User: The target is the RQC P-site tRNA stabilizing factor from Bacillota: MRVDKFLKVSRLIKRRTLAKEICDSGRVEVNGRVAKAGTEVNVGDTLVIRFGQRILTVRIDQIVEQIRKENVLELYTVLQDEKRRSSREDSDEEDEDDLDD

The starting antibody Fv, numbered sequentially along each chain, is: VH: DVQLQESGPSLVKPSQTLSLTCSVTGDSISSNQWSWIRKFPGNRLEYMGYVIGSGSTNYNPSLKSRISITRDTSKNQYYLDLNSVTTEDTATYYCANNPDRYWGQGTLVTVSA VL: DIVLTQSPATLSVTPGNSVSLSCRASQSVTNNLHWYQQKSHESPRLLIKAASYLMSGIPSRFSGSGSGTDFTLSINSVETEDFGMYFCQQVTLSSITFGGGTKLEIK

This is the structural model for those sequences.
Amino acid sequence: MRVDKFLKVSRLIKRRTLAKEICDSGRVEVNGRVAKAGTEVNVGDTLVIRFGQRILTVRIDQIVEQIRKENVLELYTVLQDEKRRSSREDSDEEDEDDLDD
Amino acid sequence: DVQLQESGPSLVKPSQTLSLTCSVTGDSISSNQWSWIRKFPGNRLEYMGYVIGSGSTNYNPSLKSRISITRDTSKNQYYLDLNSVTTEDTATYYCANNPDRYWGQGTLVTVSA
Amino acid sequence: DIVLTQSPATLSVTPGNSVSLSCRASQSVTNNLHWYQQKSHESPRLLIKAASYLMSGIPSRFSGSGSGTDFTLSINSVETEDFGMYFCQQVTLSSITFGGGTKLEIK
């Protein structure tokens, strides 16, 4: 599965256009290597996602084409979540305008 | 469904290498994360390490000098080698499909002179 | 190293009663704490992920709470199939560690 699709399906990033942008700006690593939106991911891979001041590290637990919102925590395990005190808002909210690609 | 089964010797002498095999059915070990975990007498669990589809490994730092986890994708098996064992390595050894969903039944290995 | 301390070591309960099991971390793990069940002659099973997320297929009588260093697994109205060992686990990039376990047994 493409990493940008995984980020959208898992709701780690709510819009696929944003997931693609974050990947292509060099803010996503797969197993320690900077990824592009089209980088393939598998179960067991480690993702590092940089949201400005927040750095989220997850291990992929399952890869599925679709999942209910309430079950997304079955898809990954958080390994590290580094947050600054600032009240930064990110765009990992669920909205339908993620289809504007 | 994924099934995992441990196999290997039940008795190993001190200073020898403990070698175990995990046989996997229902999924390919060329992807995913495949781990070894052990349970000591007295029920303490220790996570030993894992191998992923690329062949990369991650080991518990306390075992790093003695442990090796390898795989054979053609047999759909992965392996534990633990060198220079002592009686303190006596435990039930589990293989598991990480992340933490499917475990083998476990095999007791006793380290004794 | 992060040490997870579980208490009590053994908990005796009559089926139908409710119990709480404690897991205490030596330093903050935020909510990255997971709970496993191991029944006699069975392999461990993941019950709860990320302190409070109940895994699919796990009975709703199980629940988890806590963050930082103090975590609780609660079982509302214990069933006879619930007896066995319970372990907490923390997972980070550098280490994966388990608590010492709590044995849940029939009173």

Model: All structures and binding outcomes here are predictions, with no measurements behind them.

User: Give a verdict on heavy-chain R101G with light-chain Y53P: tighter, looser or the same?

Model: Far looser, as predicted, with no reliable pose. Light-chain Y53 hydrogen-bonds to target N71 and E74 and rests against L73, while heavy-chain R101 only grazes the target. Proline cannot supply those bonds, though either substitution could contribute.

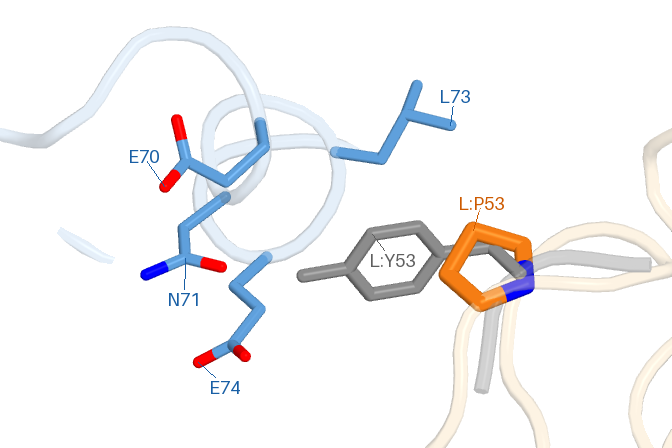
Light-chain Y53P overlaid on the earlier pose, old side chain gray, new orange, and target E70, N71, L73 and E74 blue. Here and below, any dashes link polar atoms that lie close in one sampled model; the description keeps to bonds found in a majority of the models.

User: Briefly: heavy-chain Q33L plus G55D, and binding?

Model: Predicted to improve it, making this the running best. Heavy-chain position 33 trades a hydrogen bond to target R59 for packing against G44 and R59, and heavy-chain R101 gains a salt bridge to target E74. Position 55 makes no lasting contact either way, but neither substitution is tested alone.

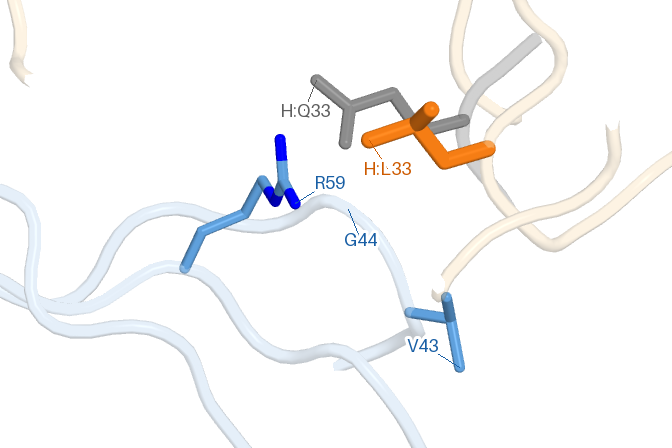
Heavy-chain Q33L beside target V43, G44 and R59.

User: Could light-chain Y53R boost affinity?

Model: No, it is expected to reduce it. Arginine keeps tyrosine's contact with target L73 but loses the hydrogen bonds to N71 and E74, and the heavy-chain R101 salt bridge disappears. Positive charge apparently cannot replace the ring and hydroxyl.

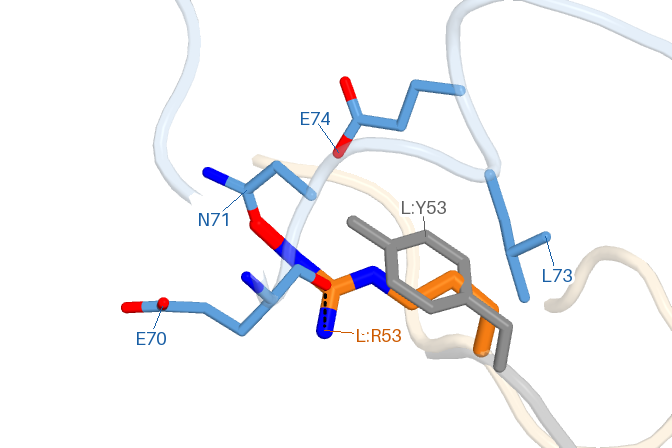
Light-chain Y53R beside target N71, L73 and E74.

User: How do light-chain Y53L and M55K affect recognition of the target?

Model: Predicted recognition suffers. Leucine lies against target L73 and E74 without tyrosine's hydrogen bonds. Lysine, despite its complementary charge, only skims E74, where methionine packs. New bonds to the target backbone elsewhere seem not to compensate.

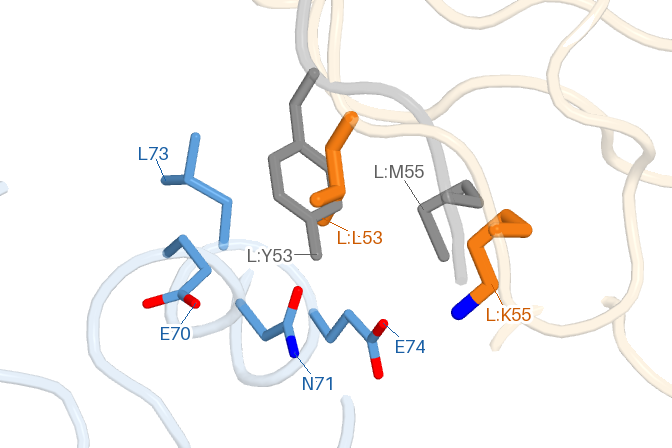
Light-chain Y53L and M55K beside target N71, L73 and E74.

User: Quick question: does heavy-chain L33W with light-chain N32F bind better?

Model: No, it is modelled to bind worse. Tryptophan meets target G44 and R59 as leucine does, and phenylalanine extends asparagine's contact with V78 to L79 and Q80. However, heavy-chain I52 and light-chain K49 lose packing, so the added bulk may unsettle other contacts.

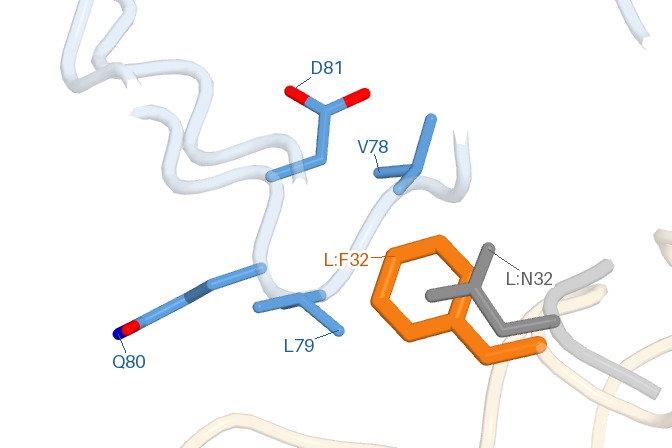
Light-chain N32F beside target V78, L79 and Q80.

User: Suppose heavy-chain Y50K is present. Is this a poorer binder?

Model: Yes, a poorer one by prediction. Tyrosine brushes target R59, whereas lysine finds no stable partner, perhaps because of their like charges. Heavy-chain I52 and R101 and light-chain K49 also lose contacts.

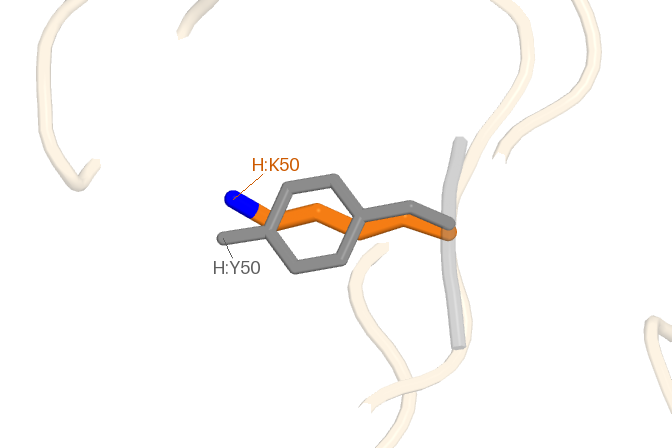
Heavy-chain Y50K, with the old binder overlaid on the new pose.

User: Your verdict on light-chain Y53M with M55F?

Model: Looser, in the prediction. Phenylalanine preserves position 55's packing against target E74. Methionine at 53 touches target L73 and E74 but lacks tyrosine's hydrogen bonds, suggesting that hydrophobic contact alone is insufficient here.

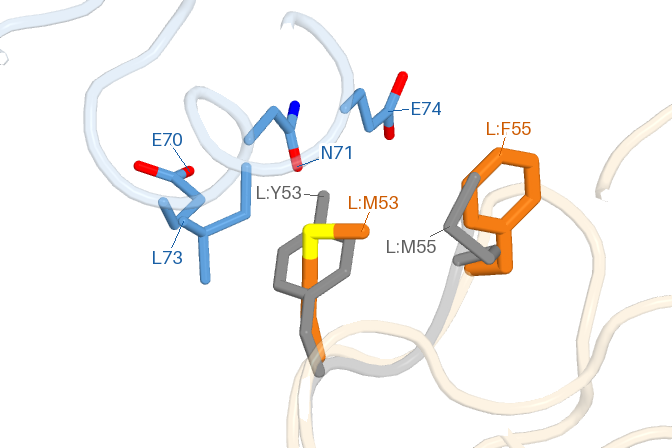
Light-chain Y53M and M55F beside target N71, L73 and E74.

User: Briefly: heavy-chain I52L plus light-chain T92V, and binding?

Model: Predicted to impair it. The antibody sits differently: heavy-chain position 52 moves from target G44 to G32, and light-chain position 92 grazes target D81 instead of L79. The contacts do not reveal which substitution causes the move.

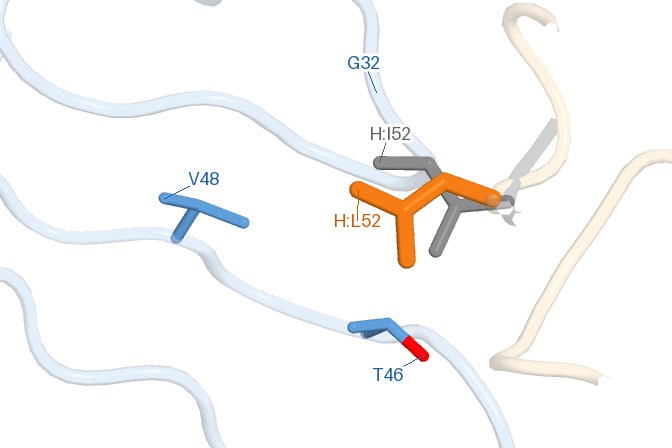
Heavy-chain I52L near target G32, T46 and V48, with the old binder overlaid on the new pose.

User: Could light-chain K49M strengthen binding?

Model: No, computed binding falls sharply, and no dependable pose emerges. This framework lysine forms a salt bridge with target D61 and hydrogen-bonds to the backbone of L73 and Y76. Methionine is similar in size but lacks the charged amino group, which therefore looks like an anchor.

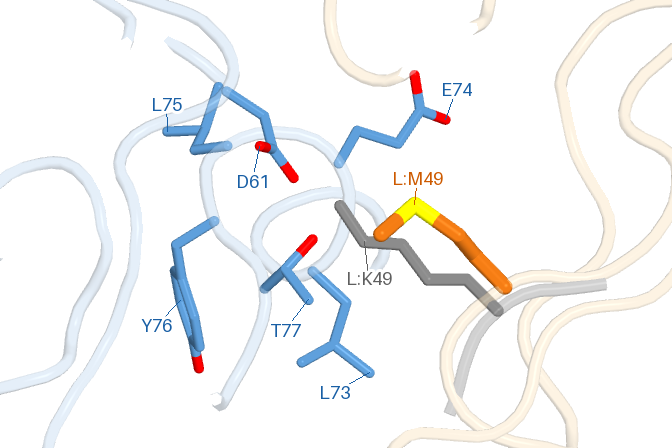
Light-chain K49M overlaid on the earlier pose, near target D61, L73 and Y76.

User: What does heavy-chain D100K do to recognition?

Model: Predicted recognition improves, and this mutant becomes the running best. The CDR-H3 aspartate has no steady partner, while lysine just reaches target D61. With so little contact, the likely benefit is swapping a negative charge for a positive one near that acid.

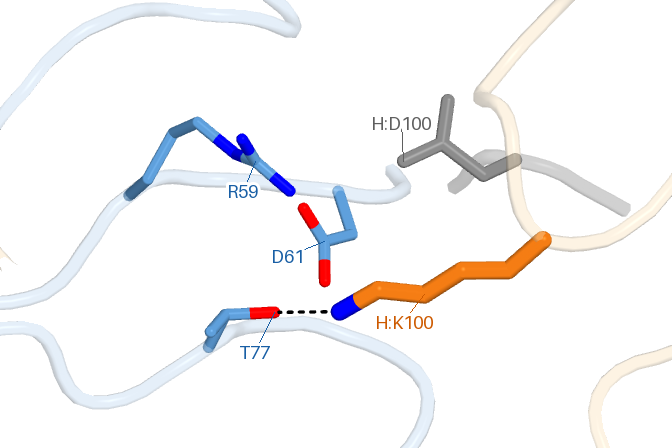
Heavy-chain D100K beside target R59, D61 and T77.

User: Does heavy-chain N32G with light-chain N32S make it bind better?

Model: Yes, modelled binding goes up, and both join the running best. Light-chain serine replaces packing against target V78 with a hydrogen bond to its backbone. Heavy-chain glycine, like asparagine, only brushes target V43. The pair wins even though light-chain S56 loses its bonds to target E74, but the credit cannot be divided.

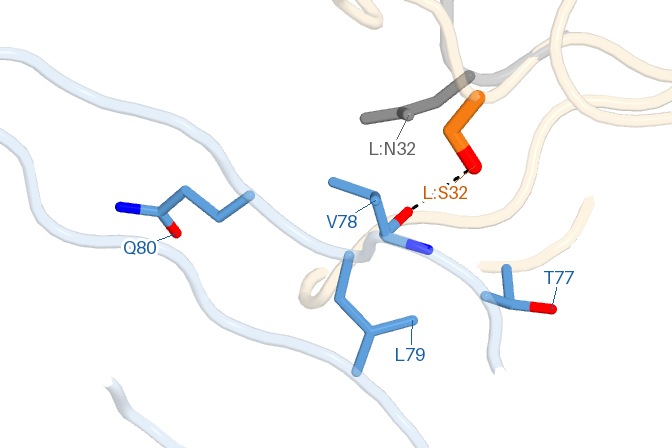
Light-chain N32S beside target T77, V78 and L79.

User: Suppose heavy-chain L33M and light-chain S32T are present. A poorer binder?

Model: Yes, it is predicted to be poorer. Methionine keeps leucine's contact with target R59 and adds V43, threonine retains the bond to target V78, and light-chain S56 regains one to target E74. These contacts do not explain the decline.

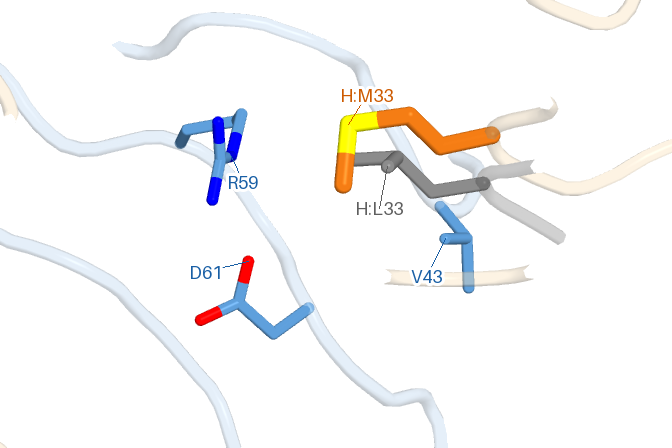
Heavy-chain L33M beside target V43, R59 and D61.

User: Light-chain L93I: tighter, looser or the same?

Model: About the same, as computed, so the running best keeps leucine. Both isomers nestle against target T57, L79 and Q80. Isoleucine lacks the backbone hydrogen bond with L79, apparently at little cost.

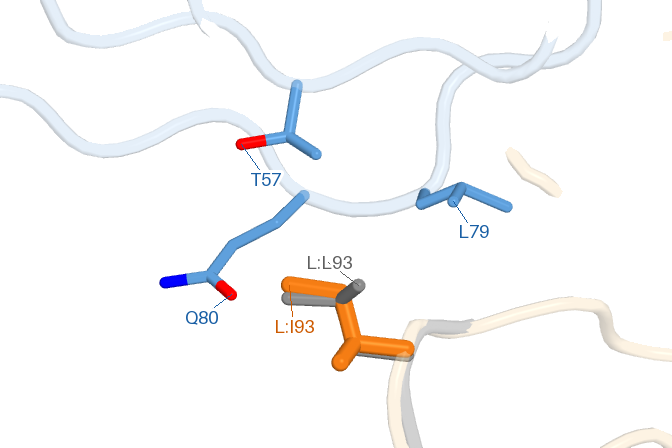
Light-chain L93I beside target T57, L79 and Q80.

User: Briefly: heavy-chain G32N plus light-chain Y53S?

Model: Predicted to impair binding severely, leaving no trustworthy pose. Asparagine returns where glycine hardly meets target V43, while serine is probably too short to reproduce tyrosine's contacts with N71, L73 and E74. That fits the other light-chain Y53 mutants, though this pair does not isolate it.

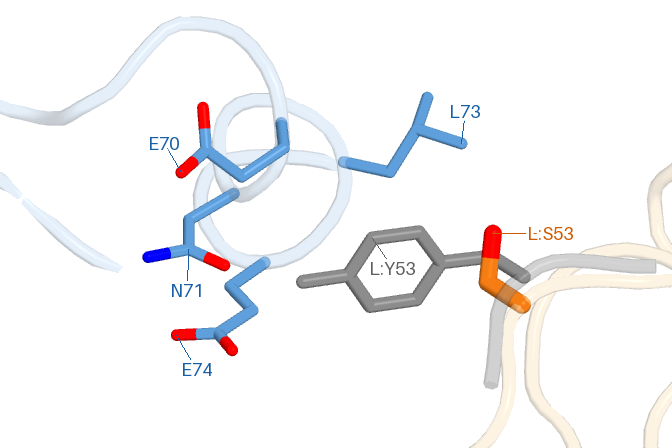
Light-chain Y53S beside target N71, L73 and E74.

User: Could light-chain S32L with S56A boost affinity?

Model: No, a large drop is expected. Leucine exchanges serine's bond to the target V78 backbone for packing against V78 and L79, while position 56 still only skims E74. The pose shifts and light-chain Y53 loses its hydrogen bonds, possibly because leucine needs more room.

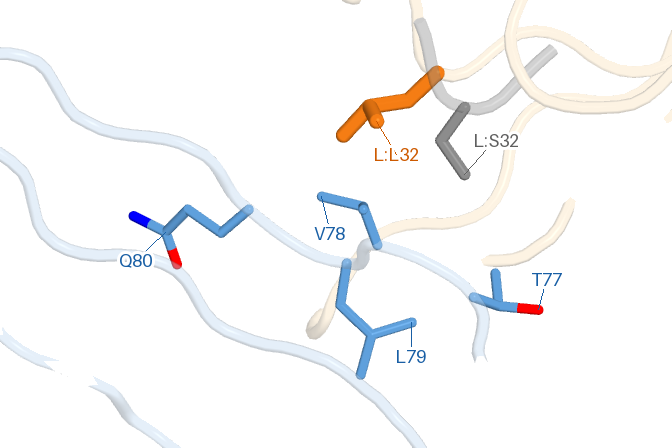
Light-chain S32L beside target T77, V78 and L79.

User: How does light-chain T92W affect recognition?

Model: Modelled recognition suffers greatly. Threonine scarcely reaches target L79, whereas tryptophan presses against L79 and Q80. The pose shifts and light-chain L93 loses its hold on target T57 and L79, as if displaced by its bulky neighbour.

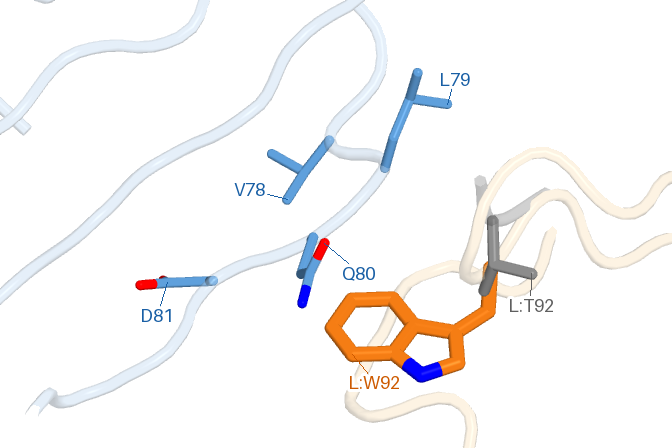
Light-chain T92W beside target L79, Q80 and D81.

User: Quick question: does light-chain S32D improve binding?

Model: No, it is predicted to bind far worse. Aspartate loses serine's bond to target V78 and finds no steady replacement. The pose shifts, costing packing at heavy-chain I52 and P99 and light-chain V91. A carboxylate, unlike a hydroxyl, cannot donate a hydrogen bond, which may explain this.

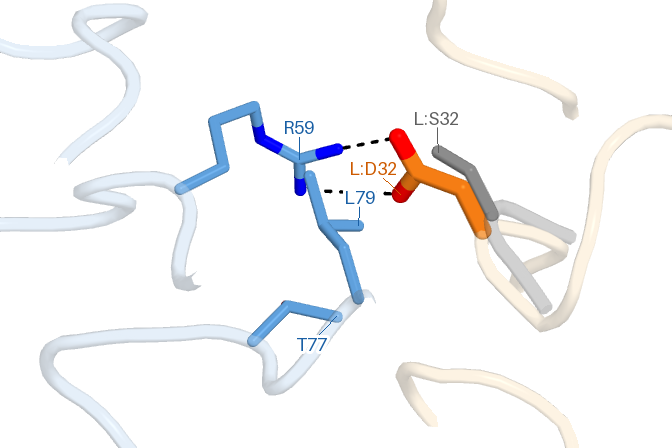
Light-chain S32D near target R59, T77 and L79, with the old binder overlaid on the new pose.

User: Which design is best overall?

Model: The one carrying heavy-chain N32G, Q33L, G55D and D100K with light-chain N32S. It has a confidently modelled interface and is predicted to bind far better than the start: VH: DVQLQESGPSLVKPSQTLSLTCSVTGDSISSGLWSWIRKFPGNRLEYMGYVIGSDSTNYNPSLKSRISITRDTSKNQYYLDLNSVTTEDTATYYCANNPKRYWGQGTLVTVSA VL: DIVLTQSPATLSVTPGNSVSLSCRASQSVTNSLHWYQQKSHESPRLLIKAASYLMSGIPSRFSGSGSGTDFTLSINSVETEDFGMYFCQQVTLSSITFGGGTKLEIK

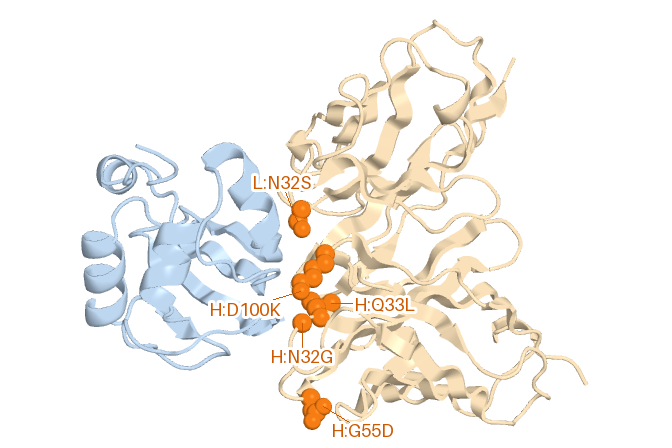
The final complex, target pale blue and binder pale orange, with side chains that differ from the start as orange spheres.

User: What does this target want from a binder?

Model: The predictions favor two light-chain anchors: lysine at 49 for target D61 and the nearby backbone, and tyrosine at 53 for the target helix bearing N71, L73 and E74. Along the target strand around V78, they prefer a small hydrogen-bonding serine at light-chain 32 and accept leucine or isoleucine at 93. On the heavy-chain side, they favor leucine at 33 against target R59 and a positive charge at 100 near target D61. The serine and the heavy-chain leucine each arrive in a pair, so their individual benefits are less certain.

The predictions argue against replacing either anchor, adding bulk at light-chain 32 or 92, or placing aspartate at light-chain 32 or lysine at heavy-chain 50. Extra local packing appears unhelpful when it costs established contacts elsewhere.